# Reading a minibinder interface on MraZ

A tryptophan in a loop of the bacterial transcriptional regulator MraZ was the landmark of this site, which also took in neighboring strands and helices.

Target sequence: MTAIIGQYEYTLDPKNRVVVPPSYRNALIGEKGAHFILAIGQDGCLRLFLPSQWDRLVSEARTLTQEVQDKEKARAARRYLFASAVEAPLDEQGRILVPSNLKEIAALKKDVVIVGAGTWMELWAQERWTKYHKSAAAPAFTDLSKDLDI

The starting design was a three-helix minibinder of 65 residues: SEKREEFKRLLRELLNEAKRKYEEEGDSKQAAVYMTIAAEALEKYPESIDWAIESLKAVLEAIAQ

Predicted starting complex, target first:
Amino acid sequence: MTAIIGQYEYTLDPKNRVVVPPSYRNALIGEKGAHFILAIGQDGCLRLFLPSQWDRLVSEARTLTQEVQDKEKARAARRYLFASAVEAPLDEQGRILVPSNLKEIAALKKDVVIVGAGTWMELWAQERWTKYHKSAAAPAFTDLSKDLDI
Amino acid sequence: SEKREEFKRLLRELLNEAKRKYEEEGDSKQAAVYMTIAAEALEKYPESIDWAIESLKAVLEAIAQ
């Protein structure tokens, strides 16, 4: 699977469509996929999955659910995953439609950022991404290093 | 376990790349991308550790190009 890393400053058009980065569109074609899957992500973003990524996420979520002692937490996580998910086919201009409910959850306006995070892509409101990367910059390196004592 | 140590090594390498982007190059946006990757890798750990390792290796390979 090709790792796609970076950020792309795009716009959400008046009909709530956004261009998908060319490399990610090519990945969908390479999988012979009919559509991406768009769902809620963490920290107020959306996530855009290739079919293979979605299938793996669903498959491994079932495995995690079987092994998790807190079944209520596992059921809640599955509910978020499935309830938010929509099929997101590419149009002829390489765009996807963002449904109104997902647009509202992610607080999307005209200016959006698509972030290639090495597996799936994340779709952020520009304002939320700016706040996130400013707050993550200085102290997060230290905090994440402490997490490696896991 | 050997996988846990491999995951930790790969994650540290990614965090070092994020630190260089932020501190040495002043590129807080690229540093945040690497931090997002790190957060997603931690989300997969430990239950999806094979996927996390695969993803970190692919990312680090892409960074090296």

All structures and binding outcomes here came from computation, and none was measured. Each design was compared with its parent, the best design up to that point. Edited positions always belong to the binder.

## 1. S28E, T36V and W51R

On helix 2, S28 grazed target H133 and T36 grazed target A117, E122, W129 and Y132. On helix 3, W51 lay against target R56, L57 and the landmark W120. Editing all three gave a far poorer predicted binder. It had no reliable pose, and the blame could not be divided.

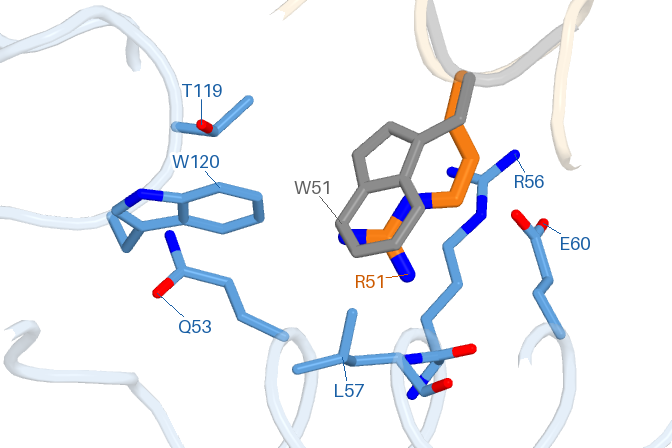
W51R laid onto the parent's pose near target R56, L57 and W120, with the old side chain gray, the new one orange and target residues blue. Each close-up shows one of several predicted models, with close polar atoms joined by dashes; only those that persist from model to model count as bonds in the text.

## 2. Y45A

Y45, late in helix 2, rested on the target's terminal I150. Trimming it to alanine was expected to hurt. The binder could no longer be placed with confidence, perhaps because a methyl group covered too little of that isoleucine.

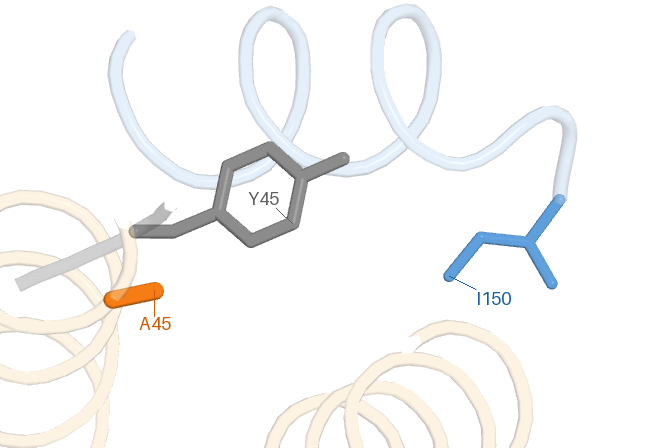
Y45A beside target I150.

## 3. E40N

E40 on helix 2 hydrogen-bonded to target T119 and W120 and leaned on the tryptophan, close to the like charge of target E122. Asparagine was superior by the score and was carried forward. N40 stayed against W120 and hydrogen-bonded to target R47 and E122. The neutral amide probably turned a repulsive neighbor into a partner.

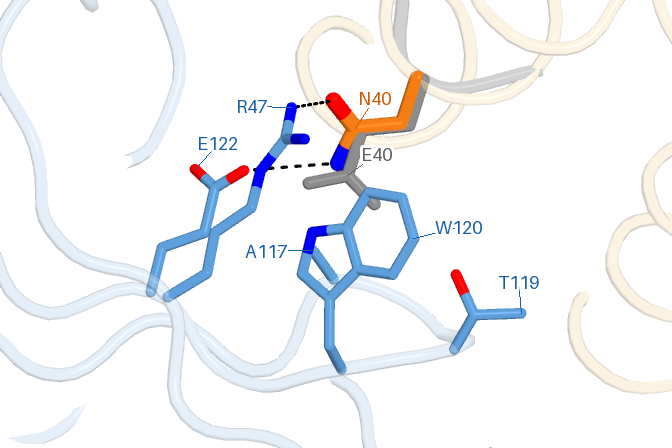
E40N among target R47, T119, W120 and E122.

## 4. E47L

In the new parent, E47 at the end of helix 2 had no consistent partner. Leucine made a better predicted binder and was kept. L47 met target L64, a nonpolar pairing that likely outweighed the loss of contacts from binder F7 and Y45 to target I150.

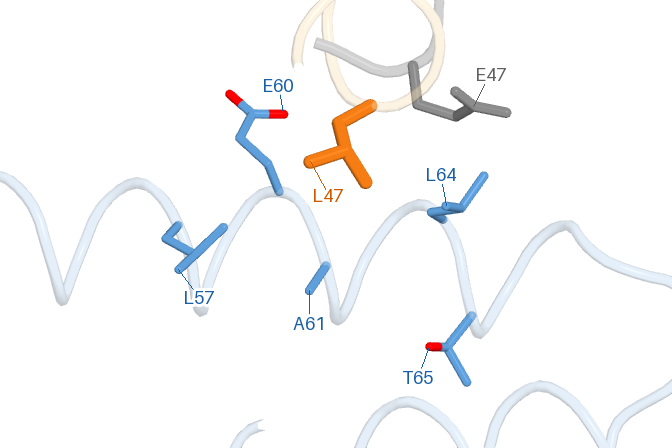
E47L facing target E60, A61 and L64.

## 5. K44I

K44 on helix 2 lay along target T119 and W120, hydrogen-bonding to the threonine. With isoleucine the score was essentially level, so the parent stayed. I44 touched both residues without that bond, suggesting that the lysine's hydrocarbon stem did much of the work.

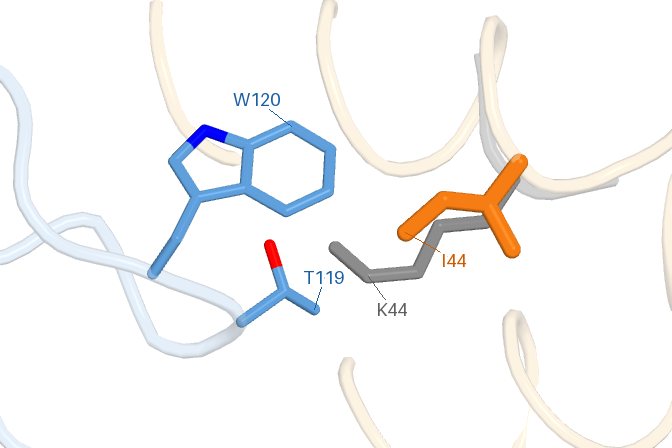
K44I against target T119 and W120.

## 6. A32R, I37V and L42P

Along helix 2, A32 contacted target H133, I37 covered target I5 and A117, and L42 brushed target L144. The combination was far inferior by the score. R32 still met H133, V37 kept only A117, and P42 had no stable contact. A proline disrupting the helix was a plausible cause, though it was not tested alone.

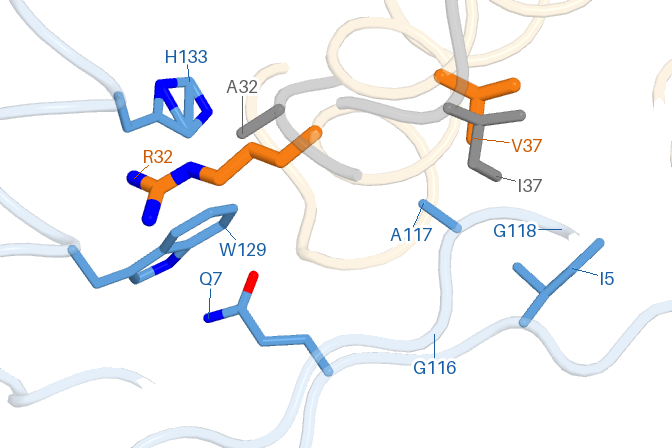
A32R and I37V with target I5, A117 and H133.

## 7. S48K

S48, in the loop before helix 3, sat against target E60 and hydrogen-bonded to it. The switch to lysine was expected to hurt. K48 still touched E60 but made neither that bond nor a salt bridge, and binder K44 let go of target T119. Opposite charge was apparently no substitute for suitable geometry.

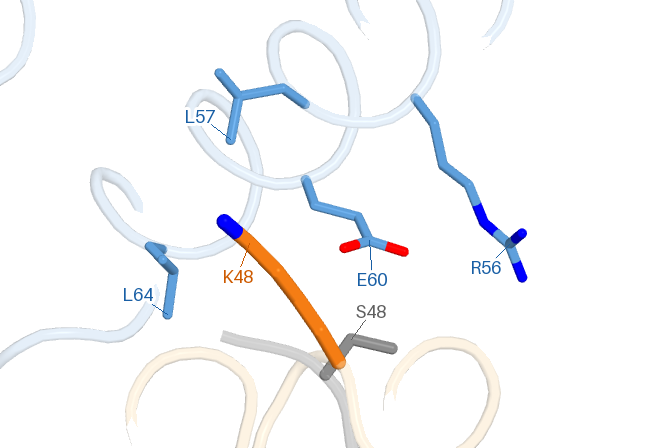
S48K near target R56, E60 and L64.

## 8. I63R

I63, near the end of helix 3, only skimmed target I5. Arginine there produced a poorer predicted binder. R63 found no lasting partner, and so small a contact change did not really explain the result.

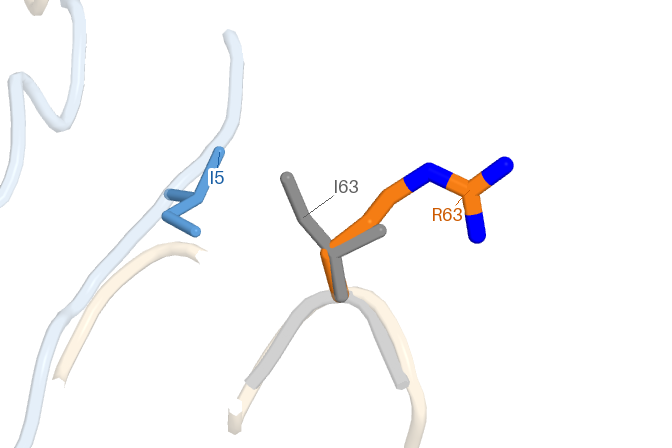
I63R beside target I5.

## 9. K29R, W51R and A58E

K29 on helix 2 touched target Q7 and formed a salt bridge with target E9. W51 nestled among target R56, L57, E60 and W120, while A58 on helix 3 grazed target A3. Together the edits were expected to hurt badly. No dependable pose emerged. W51R, shared with design 1, was a suspect but had not been isolated.

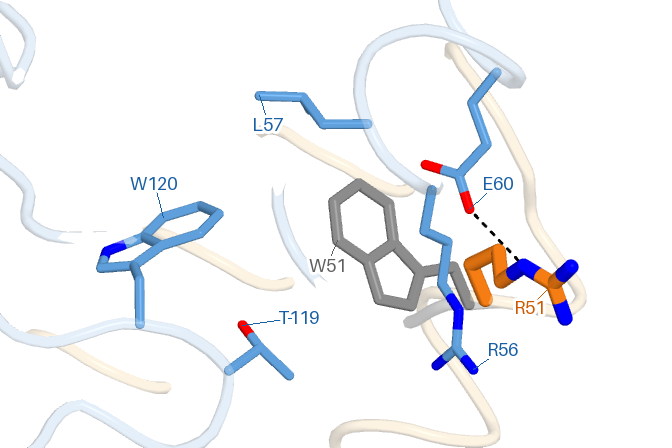
W51R among target R56, L57, E60 and W120.

## 10. Y22R, K44I and W51R

Y22 on helix 1 lay on target F141, while K44 and W51 both contacted target W120. By the score, this design was far inferior to its parent. Its placement was uncertain. K44I alone had been neutral, which pointed toward one or both swaps of an aromatic ring for arginine.

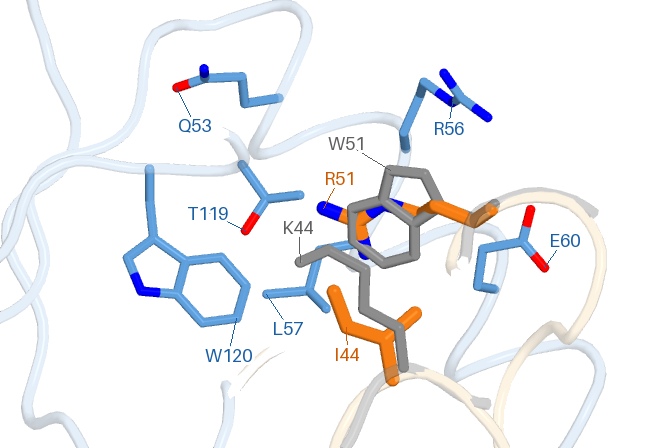
W51R and K44I around target R56, T119 and W120.

## 11. M35F

M35 on helix 2 reached target A140 and F141. Phenylalanine gave a poorer predicted binder. F35 kept F141 but lost A140, so a rigid ring may have followed this surface less well than flexible methionine.

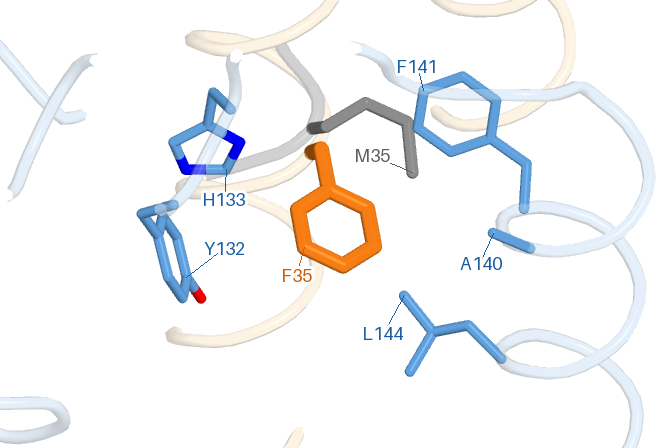
M35F near target A140, F141 and L144.

## 12. V33N

V33 on helix 2 sat on V115 in a target strand. Asparagine was expected to hurt greatly. N33 hydrogen-bonded to the backbone of target G6 and G116 but left V115, and binder N40 lost target R47 and W120. The new bonds probably did not repay the cost of burying an amide in a nonpolar spot.

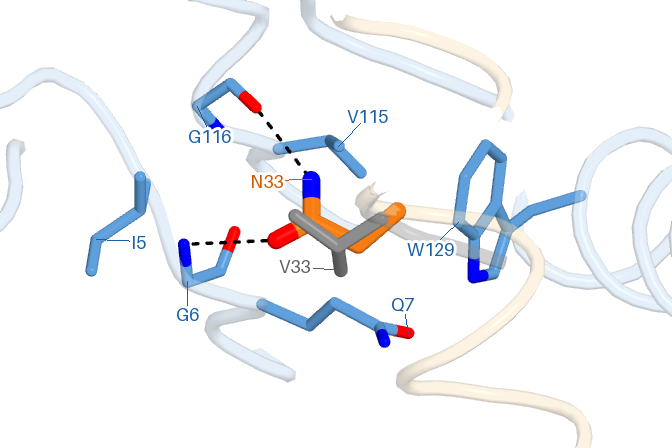
V33N among target G6, Q7, V115 and G116.

## 13. S48N

The parent's loop serine still hydrogen-bonded to target E60. Replacing it with asparagine was inferior by the score. Like lysine, N48 touched E60 without bonding to it, suggesting that the short hydroxyl side chain suited this turn better than either longer one.

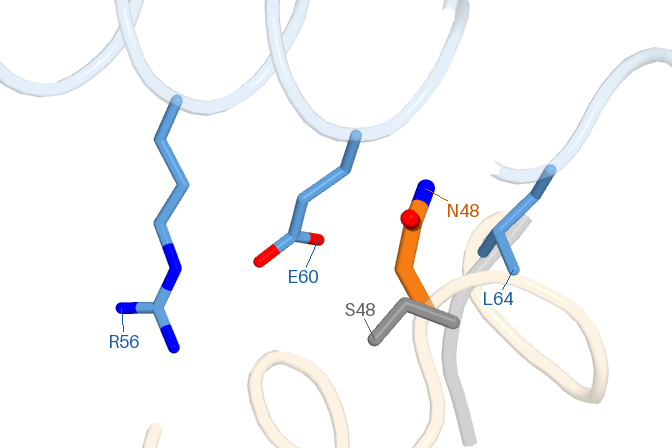
S48N with target R56, E60 and L64.

## 14. W51R

Here W51, lying against target R56, L57, E60 and W120, was edited alone. The result was a far poorer predicted binder. It lacked a trustworthy pose, so this edit could by itself account for designs 1, 9 and 10. Arginine likely forfeited the indole's broad packing while bringing positive charge close to target R56.

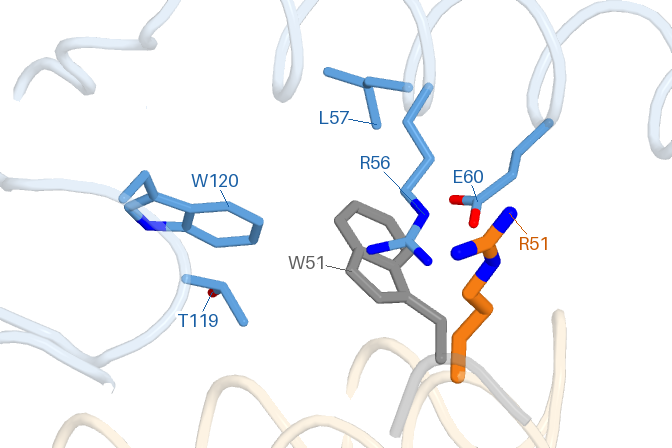
W51R beside target R56, L57, E60 and W120.

## 15. V33L, K44W and I63Q

V33 contacted target V115, K44 engaged target T119 and W120, and I63 brushed target I5. This trio was far inferior by the score. The binder could not be positioned reliably. Crowding from the larger residues at 33 or 44 was possible, but no single edit could be blamed.

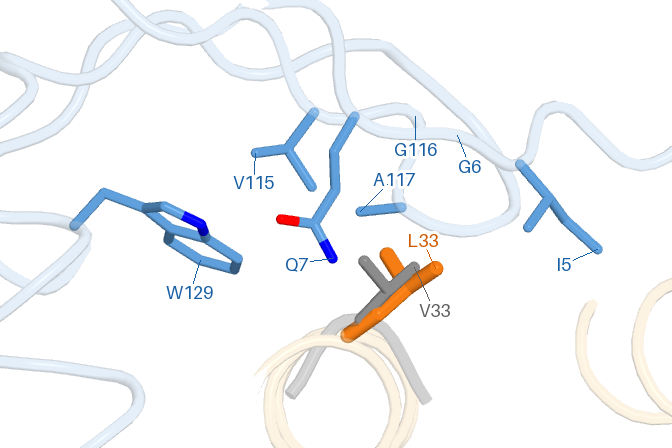
V33L near target Q7, V115 and W129.

## 16. T36R

T36, midway along helix 2, hydrogen-bonded to target H133 in the parent. Arginine was expected to help, and this design became the parent. R36 formed salt bridges with target D43 and E122, hydrogen-bonded to the backbone of target Q42, and lay against target W124, W129 and Y132. Acids beside aromatic rings likely suited both its charged tip and its long stem.

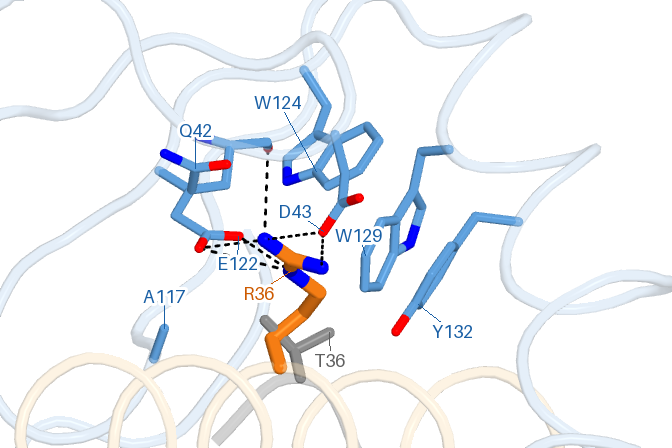
T36R among target Q42, D43, E122, W124, W129 and Y132.

## 17. K8R, L15Y and I37Y

On helix 1, K8 touched target L148 and hydrogen-bonded to its backbone, and L15 met target L144. I37 covered target I5, A117 and G118. The edits together yielded a better predicted binder, and all were carried forward.

R8 kept the lysine's contacts and added target I150. Y15 retained L144 and hydrogen-bonded to target D147, while Y37 gave up I5 but stayed over A117 and G118. A fuller grip on the target's C-terminal end may have contributed, though no edit could be credited separately.

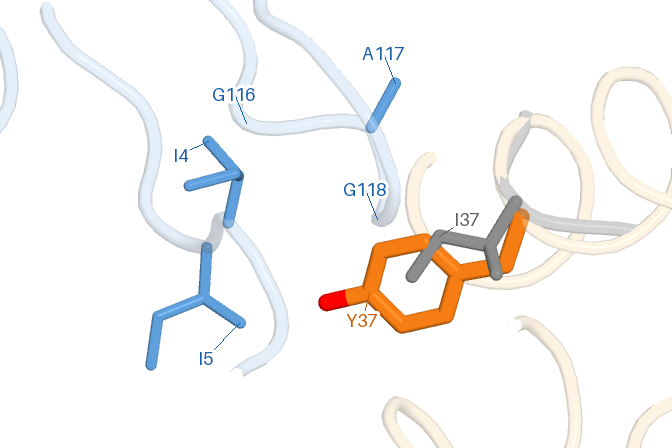
I37Y with target I5, A117 and G118.

## 18. R4M

R4, early in helix 1, rested on target I150 and hydrogen-bonded to its backbone. Methionine was expected to make little difference, and the parent was retained. M4 made no persistent contact, and binder R8 lost its bond to target L148. These peripheral bonds were perhaps worth little in competition with water.

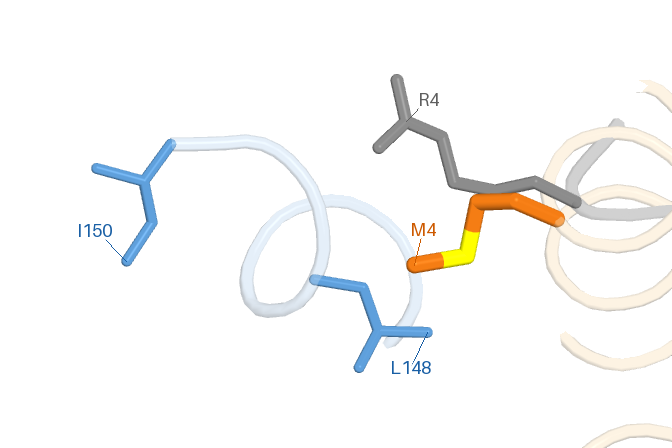
R4M near target L148 and I150.

## 19. V33Y, E54Y and A58M

V33 now touched target Q7, V115 and W129. On helix 3, E54 formed a salt bridge with target R56, and A58 met target M1 and A3. The edited design was a far poorer predicted binder.

Y33 kept the same neighbors, Y54 only grazed R56, and M58 retained just A3. Binder K29 also lost its salt bridge to target E9. Lost charge pairs or bulk at 33 could have been responsible, but the effects were not separated.

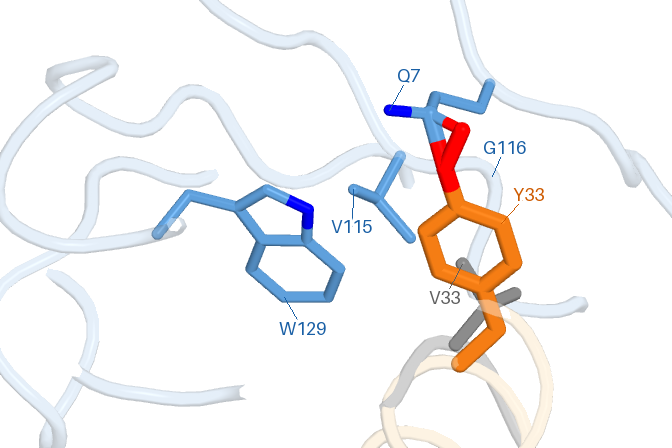
V33Y against target Q7, V115 and W129.

## What MraZ wanted from a binder

The best was design 17, which carried K8R, L15Y, T36R, I37Y, E40N and E47L and was far superior to the start by the score.

Final sequence: SEKREEFRRLLRELYNEAKRKYEEEGDSKQAAVYMRYAANALEKYPLSIDWAIESLKAVLEAIAQ

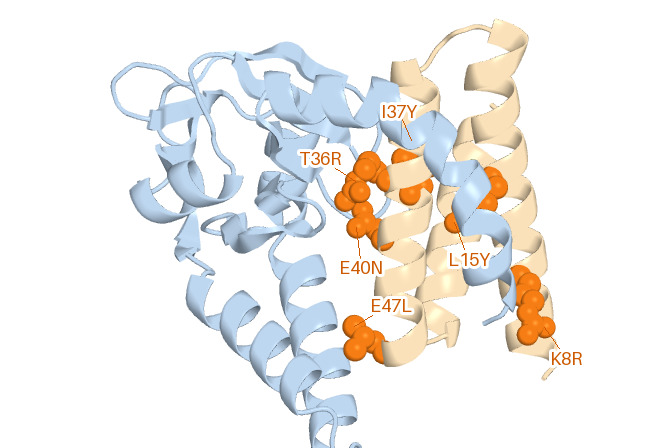
The final complex, with the target pale blue, the binder pale orange and side chains that differ from the start as orange spheres.

The predictions favored two nonpolar anchors on the binder: tryptophan at 51, against target L57 and W120, and compact valine at 33, on target V115. Near target E122 they favored arginine at 36, which also reached target D43, and a neutral amide at 40. Around this core they preferred leucine at 47, flexible methionine at 35, tyrosine at 45 and small serine at 48. Binder R8, Y15 and Y37 were supported only as a set, while positions 4 and 44 each tolerated a nonpolar replacement.

The predictions argued most clearly against arginine at 51 and a polar amide at 33. They also disfavored acids at 40 and 47, longer side chains at 48, phenylalanine at 35, alanine at 45 and arginine at 63. Proline within helix 2 and extra bulk at 33 looked risky too, although that evidence came only from combined edits.